# Antibody Fv design against a Corynebacterium XRE family transcriptional regulator

Target: MTVNEKRGGDSVSYAVKVKREQMNELRRLTRKNETEMAKTIGVSRGTYRRAMEGENVSAAFIAGASLGFQVPFDSLFYTVETATKQAA

Starting Fv, numbered sequentially along each chain: VH: QVQLVQSGGGLVQPGGSLRVSCAASGFTSSDYFMDWVRQAPGKGFEWVGRSPAKFLGFTTEYAASVRGRFTISRHTSEDLLYLELNTVKTEDTAVYFCARIMIVTSSSGRVLLDLDIWGQGTMVTVSS VL: DIQMTQSPSSVSASVGDRVIITCRASQGINKELAWYQQKPGRAPRLLIYDASTLQSGVPSRFSGRGSGTEFTLTINSLQPEDFATYYCQQNSRRPTTFGGGTKVEIK

The predicted pose of the binder on its target:
């Protein structure tokens, strides 16, 4: 009965995730490999890969991508609500 | 044979509307970011807005000076880019250029959006 | 917004002269600067991007240099077709902004 913690709970947190299809399309348009994408963003290749696998991204990742590719936030990222409790 | 050919424009009264068109030939314009840039008489250039490549789902961007008044749109099957100027002011008087973006990676690894192909320009005069 | 200042606003020169045009940015822009040539009534032509890289088809008498806030465009031996107005453009931060231009005129 913890569905309410995401929908009706008072204690939610917010996260930012990568729009994977848009990021992949940008990679193709810029002709970059994974290492070069990470360099443009200013993160490690591993951090880039985890973001593409659905991990939440940091403010530094968001700023680095937006500035490095010169695109608006909404082009590459979306916001989600996250539960205040960890799933077991 | 890659080129951008513009049409439209002309004289419009303050508060009025008009449309400038940009036709691409020799390439598929929907694969490219496309910009509008304007040049007031005797002045330098001012960026107006950016229409992203069709498949990205990216947001069309506008300069603060025109946001809410101008609209950029495309007719992808005919390789046409449009700029609709609404609620125009005398300071909108300029030659309007469409331009294709060349995507380049700088020496620092950042992406640069340079304007490699330009249309011939279309004069818009806002006068009562 | 990053303001771009060009100098001089105009220069009178003869065929064969070396012409140097300066562009200054109000903030550091690394090497993220392009140069354009525009003849009266014509569309601009991209000459140089990333401060120093020549666009395809641009003669080698054009060269660019600089980093940070100071940039130059050099025309090593001015030709009759080089009389035009030249503009710099920063592509480091949105919105992209242009210099006011430098008109190169025949002496």
């Amino acid at each position: 009965m913890t569905v309410n913690e995401k929908r009706g709970g008072d204690s939610v947190s917010y996260a930012v995730k990568v729009k994977r299809e848009q990021m992949n399309e940008l990679r193709r348009l810029t002709r970059k490999n994974e290492t070069e994408m990470a360099k443009t963003i200013g993160v490690s290749r591993g951090t880039y890969r985890r973001a593409m696998e659905g991990e939440n991204v940091s403010a530094a990742f968001i700023a680095g991508a937006s500035l490095g590719f010169q695109v608006p936030f909404d082009s590459l990222f979306y916001t989600v609500e996250t539960a205040t409790k960890q799933a077991a | 044979q890659v080129q951008l050919v513009q049409s439209g424009g002309g004289l419009v009264q303050p508060g009025g509307s008009l449309r400038v068109s940009c036709a691409a030939s020799g390439f598929t314009s929907s694969d490219y970011f496309m910009d509008w840039v304007r040049q007031a008489p005797g002045k330098g250039f001012e960026w107006v807005g950016r229409s992203p490549a069709k498949f990205l789902g990216f947001t069309t961007e506008y300069a603060a000076s025109v946001r809410g008044r101008f609209t950029i749109s495309r007719h992808t099957s005919e390789d046409l880019l449009y700029l609709e100027l609404n609620t125009v002011k005398t300071e909108d008087t300029a030659v309007y250029f469409c331009a294709r973006i060349m995507i380049v990676t700088s020496s620092s690894g950042r992406v640069l959006l340079d304007l490699d192909i330009w249309g011939q320009g279309t004069m818009v005069t806002v006068s009562s | 917004d990053i303001q771009m200042t060009q100098s001089p606003s105009s220069v009178s020169a003869s065929v064969g002269d070396r012409v140097i045009i300066t562009c200054r940015a109000s903030q550091g822009i690394n090497k993220e600067l392009a140069w354009y040539q525009q003849k009266p009534g014509r569309a601009p032509r991209l000459l140089i991007y990333d401060a120093s890289t020549l666009q395809s088809g641009v003669p080698s008498r054009f060269s660019g240099r600089g980093s940070g806030t100071e940039f130059t465009l050099t025309i090593n031996s001015l030709q009759p077709e080089d009389f035009a107005t030249y503009y710099c453009q920063q592509n480091s931060r949105r919105p992209t902004t242009f210099g006011g231009g430098t008109k190169v005129e025949i002496k």

All structures and binding outcomes here came from computational prediction, and none was measured experimentally.

## CDR-H2 beside target Glu25

Round 1 introduced VH p.Phe55Lys, and predicted binding improved. The phenylalanine had made no consistent contact with the target, whereas the lysine grazed target Glu25. A polar side chain may suit this acidic neighbour better than a hydrophobic ring, although so light a contact explained little. The variant became the parent, the design on which further mutations were made.

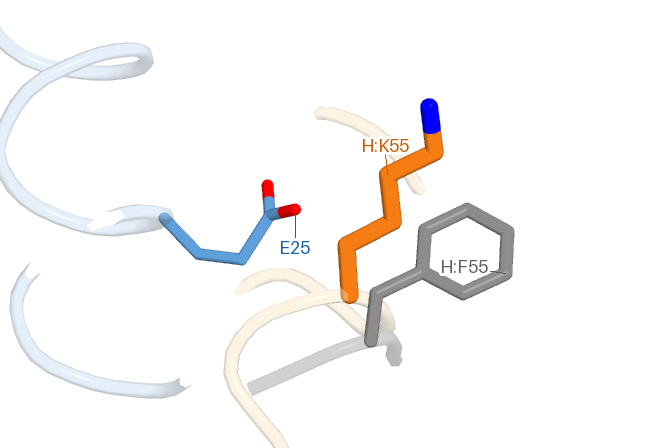
VH p.Phe55Lys is shown beside target Glu25, with the old side chain in gray, the new one in orange and the target in blue. Throughout, dashed lines are the polar contacts of just the one model drawn; some don't hold up in repeat predictions, and the text doesn't count them.

## CDR-L3 at target Gln70 to Pro72

In round 2, VL p.Arg94Glu made computed binding go down sharply. The arginine had rested against target Gln70, Val71 and Pro72 and hydrogen-bonded to the Val71 backbone. Glutamate only brushed Gln70. Shorter and oppositely charged, it probably could neither cover this loop nor donate the hydrogen bond. VH Arg110 gained a contact with Gln70, but the mutation was dropped.

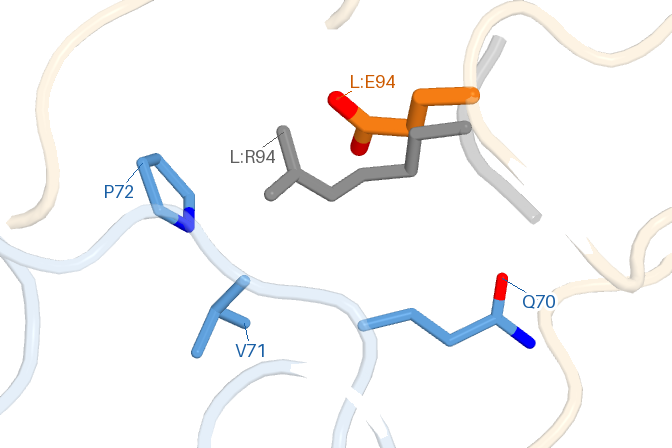
VL p.Arg94Glu is shown with target Gln70, Val71 and Pro72.

Round 3 tried VL p.Arg94His, which was a poorer predicted binder than the parent, though by less than the glutamate variant. Histidine likewise lost the packing and hydrogen bond, barely reaching target Gln70. Since this happened without a negative charge, arginine's reach and donor groups seemed to matter. VL Arg94 stayed.

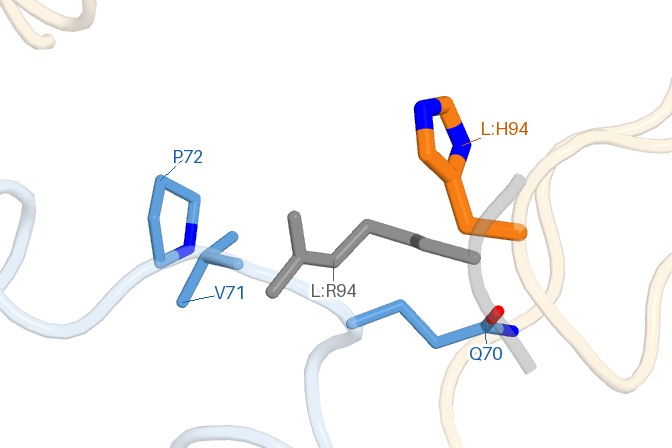
Target Gln70, Val71 and Pro72 are drawn around VL p.Arg94His.

With VL p.Ser92Asn in round 4, predicted binding was essentially unchanged. Both small polar residues only skimmed target Gln70, so the amide added no evident interaction. The parent was kept.

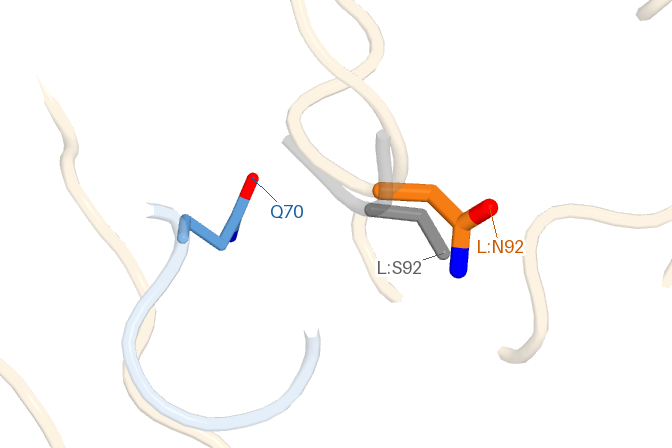
VL p.Ser92Asn appears next to target Gln70.

## The heavy-chain loops along the target helix and loops

Round 5 combined VH p.Lys55Asn with VH p.Val111Ser, and predicted binding was weaker. VH Asn55 grazed target Glu25 as the lysine had. VH Ser111 kept the valine's backbone hydrogen bonds to target Gly68 and Gln70 and its packing against Phe69, while the VH Gly109 backbone gained a hydrogen bond to target Lys32. These contacts did not explain the decline, and neither mutation could be singled out. Both were discarded.

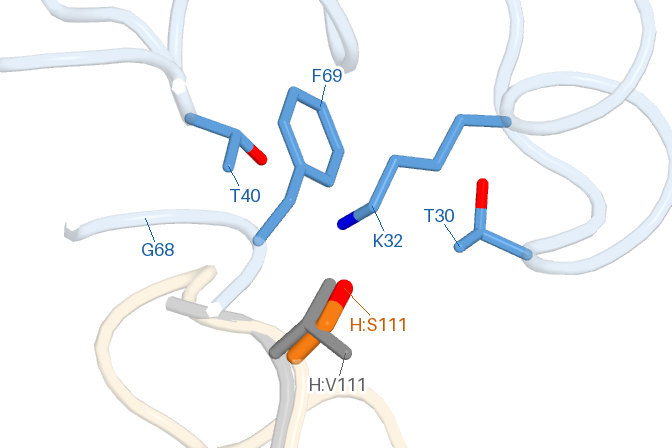
VH p.Val111Ser is shown among target Thr30, Lys32, Thr40, Gly68 and Phe69.

Round 6 paired VH p.Thr105Asp with VH p.Leu113Tyr, and computed binding went up. At VH 105, a hydrogen bond to target Lys32 became a salt bridge. At VH 113, leucine had hardly touched target Gln70, but tyrosine lay against Phe69 and Gln70 and hydrogen-bonded to the Phe69 backbone. VH Val111 also picked up target Thr30. Charge pairing and a larger ring bearing a hydroxyl were both plausible contributors, but their shares could not be separated. The double mutant became the parent.

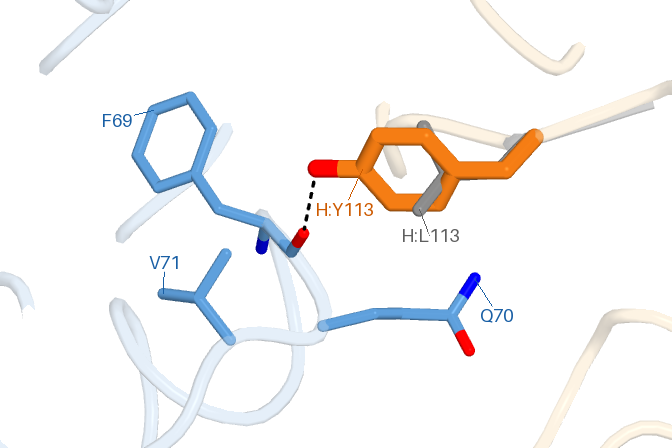
VH p.Leu113Tyr is drawn with target Phe69, Gln70 and Val71.

In round 7, VH p.Lys55His left predicted binding about level. In this parent the lysine packed against target Glu25 but also sat near the like-charged Arg28. Histidine only brushed Glu25, perhaps trading some attraction for less repulsion. Elsewhere, VH Phe58 replaced VH Leu56 against target Leu26, VH Thr59 and VL Arg93 gained contacts, and VL Arg94 left target Pro72. A full positive charge at VH 55 did not appear essential, but the lysine was retained.

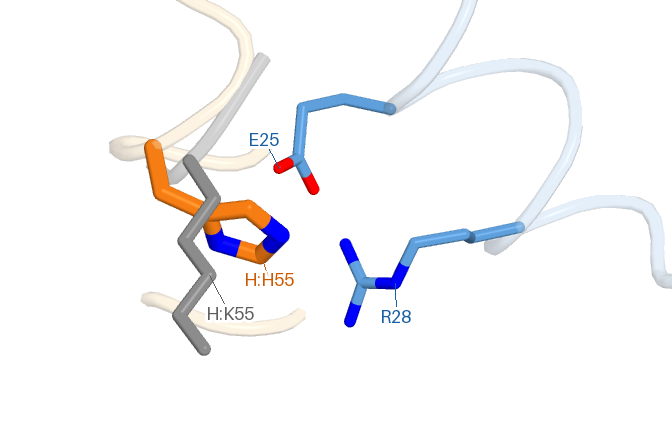
VH p.Lys55His is shown with target Glu25 and Arg28.

## CDR-L3 and CDR-H3 around target Gln70

VL p.Asn91Asp, in round 8, made no appreciable difference to computed binding. Both residues hydrogen-bonded to target Gln70 through their backbone, which probably explained why the side-chain charge mattered little. The mutation was not carried forward.

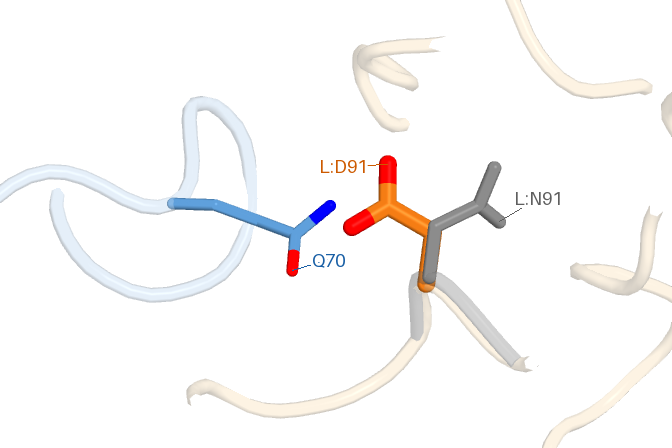
VL p.Asn91Asp appears beside target Gln70.

Round 9 brought VH p.Arg110Phe and VH p.Tyr113Phe together, and the variant was inferior by the score. VH Arg110 had hydrogen-bonded to the target Leu67 backbone and leaned on Gln70, whereas its replacement simply packed against Gly68. Without the hydroxyl, VH Phe113 lost the bond to the target Phe69 backbone and only grazed Phe69 and Gln70. VL Arg94 also stopped packing on target Val71. Removing two side-chain hydrogen bonds to the target backbone was a likely cause, though the cost of each remained unknown. The parent stood.

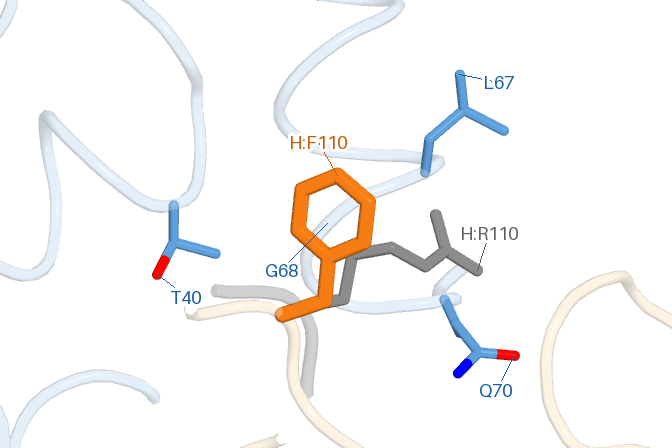
Target Thr40, Leu67, Gly68 and Gln70 are drawn around VH p.Arg110Phe.

## CDR-H1 and CDR-H2 near target Val71

Round 10 tested VH p.Phe33Trp, and predicted binding held steady. The phenylalanine had contacted target Leu29, while the larger indole met Val71 instead. VH Leu56 lost target Leu26 and Leu29, VH Phe58 exchanged Val71 for Glu25 and Leu26, and the VH Thr59 backbone bonded to target Ser75. The extra bulk seemed to redistribute packing without improving it, and VH Phe33 remained.

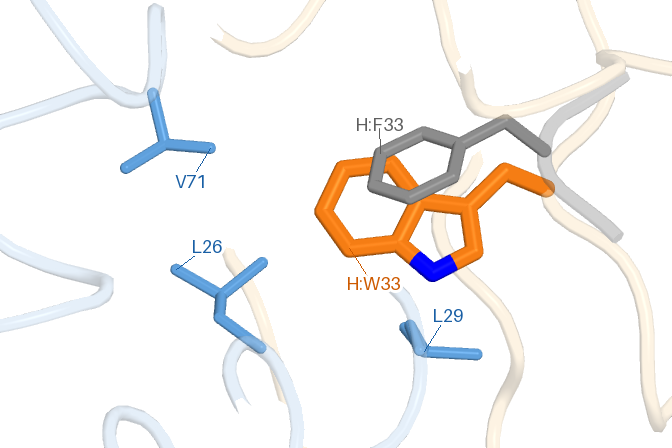
VH p.Phe33Trp is shown with target Leu26, Leu29 and Val71.

Round 11 tested VH p.Pro52Leu, and predicted binding was stronger. Proline had made no lasting target contact, but leucine reached target Val71 and Pro72, a nonpolar pair well suited to its branched side chain. VH Thr59 also settled against Pro72. VH Leu56 moved off target Glu25, Leu26 and Leu29 to pack against Gln22 and form a backbone hydrogen bond with it. The gain may have reflected both the new hydrophobic contact and a loop freed from proline's constraint. This variant became the parent.

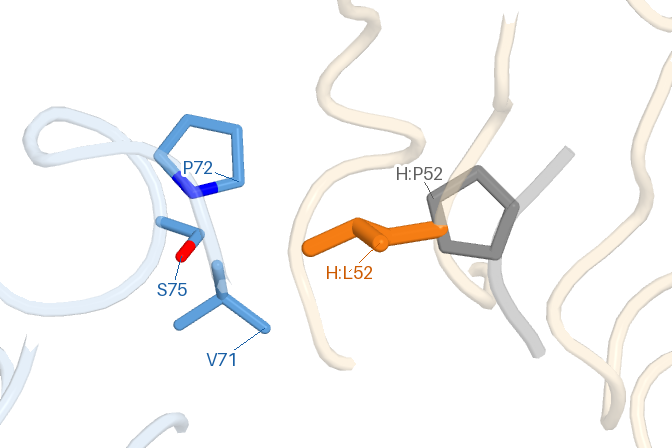
VH p.Pro52Leu is drawn with target Val71, Pro72 and Ser75.

## CDR-H3 along target Gly68 to Gln70

After VH p.Val111Ala in round 12, computed binding was much the same. Alanine lost target Thr30 but preserved the Phe69 contact and the backbone hydrogen bonds to Gly68 and Gln70, while VH Phe33 gained target Val71. This position appeared to work largely through its main chain. The valine was kept.

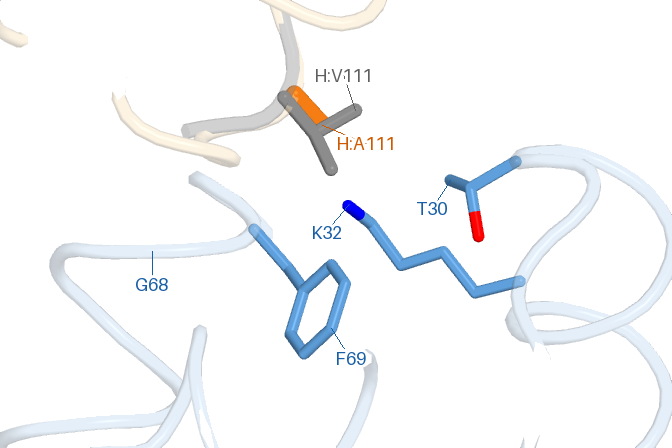
VH p.Val111Ala is shown among target Thr30, Lys32, Gly68 and Phe69.

In round 13, VH p.Leu112Asn produced a comparable predicted binder. Leucine and asparagine each made only glancing contact with target Gln70, so added polarity had little to act on. The parent did not change.

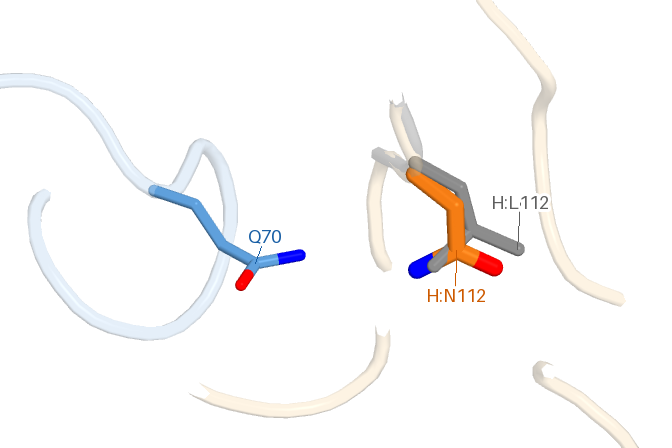
VH p.Leu112Asn appears next to target Gln70.

Round 14 substituted VH p.Leu112Ile, and predicted binding was effectively unchanged. Isoleucine also just skimmed target Gln70. Tolerance of both polar and nonpolar replacements suggested a peripheral position, and leucine stayed.

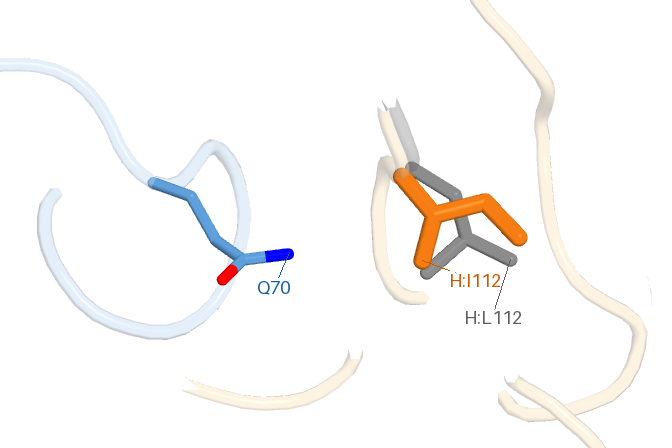
Target Gln70 is drawn beside VH p.Leu112Ile.

## CDR-H2 at target Gln22

In round 15, VH p.Leu56Pro greatly reduced predicted binding. Leucine had packed against target Gln22 and hydrogen-bonded to it through the backbone. Proline touched Gln22 and Glu25 but lost that bond, and VH Thr59 came away from target Pro72. Proline lacks an amide hydrogen and restricts backbone geometry, so it may have disturbed the loop's fit beyond this one contact. The mutation was dropped.

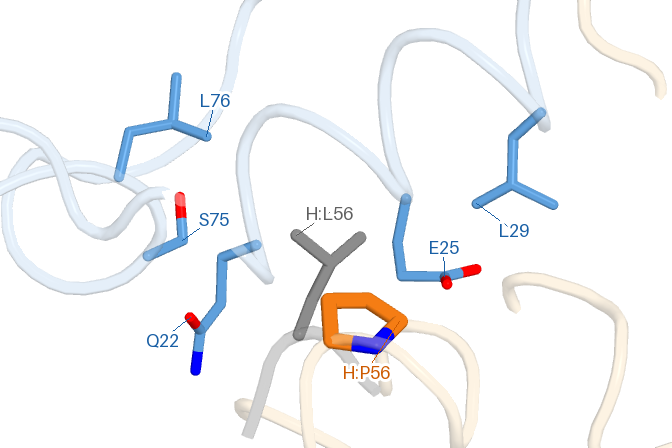
VH p.Leu56Pro is shown with target Gln22, Glu25, Leu29, Ser75 and Leu76.

## The whole interface

The best design came from round 11 and carried VH p.Pro52Leu, p.Phe55Lys, p.Thr105Asp and p.Leu113Tyr, with VL unaltered. It was a far better predicted binder than the starting Fv, and its interface was modelled with confidence.

Final Fv: VH: QVQLVQSGGGLVQPGGSLRVSCAASGFTSSDYFMDWVRQAPGKGFEWVGRSLAKKLGFTTEYAASVRGRFTISRHTSEDLLYLELNTVKTEDTAVYFCARIMIVDSSSGRVLYDLDIWGQGTMVTVSS VL: DIQMTQSPSSVSASVGDRVIITCRASQGINKELAWYQQKPGRAPRLLIYDASTLQSGVPSRFSGRGSGTEFTLTINSLQPEDFATYYCQQNSRRPTTFGGGTKVEIK

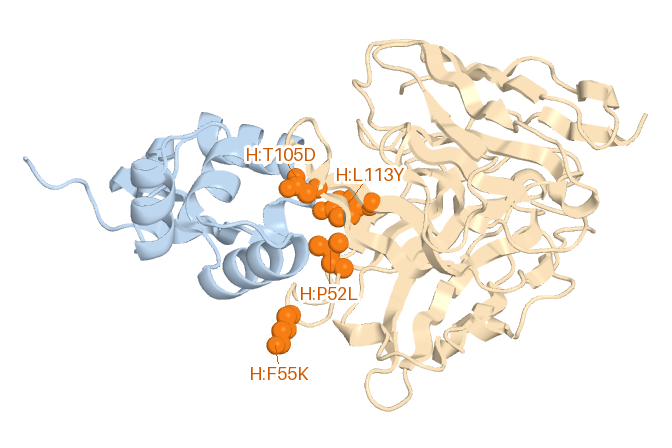
The final complex is shown with the target in pale blue, the binder in pale orange and the side chains that differ from the start as orange spheres.

The predictions favored a binder centred on target Leu67 to Pro72, combining packing with hydrogen bonds to the target backbone. The clearest side-chain preference was arginine at VL 94, which in the final model lay against target Gln70 and Val71 and bonded to Ser66. Hydrogen-bonding side chains at VH 110 (arginine) and VH 113 (tyrosine) were also favored, as was an acidic VH 105 facing target Lys32, although these were only changed in pairs.

Around that centre, the models preferred hydrophobic leucine at VH 52 against target Val71 and Pro72, a polar lysine or histidine at VH 55 near target Glu25, and leucine at VH 56 with its backbone bonded to target Gln22. VH 111 and VL 91 seemed to contribute mainly through their backbones. The single mutations tried there and at VH 33, VH 112 and VL 92 offered no predicted gain.

The predictions argued against proline at VH 52 or VH 56, glutamate or histidine at VL 94, phenylalanine at VH 55 or at both VH 110 and VH 113, and the pairing of VH Asn55 with VH Ser111.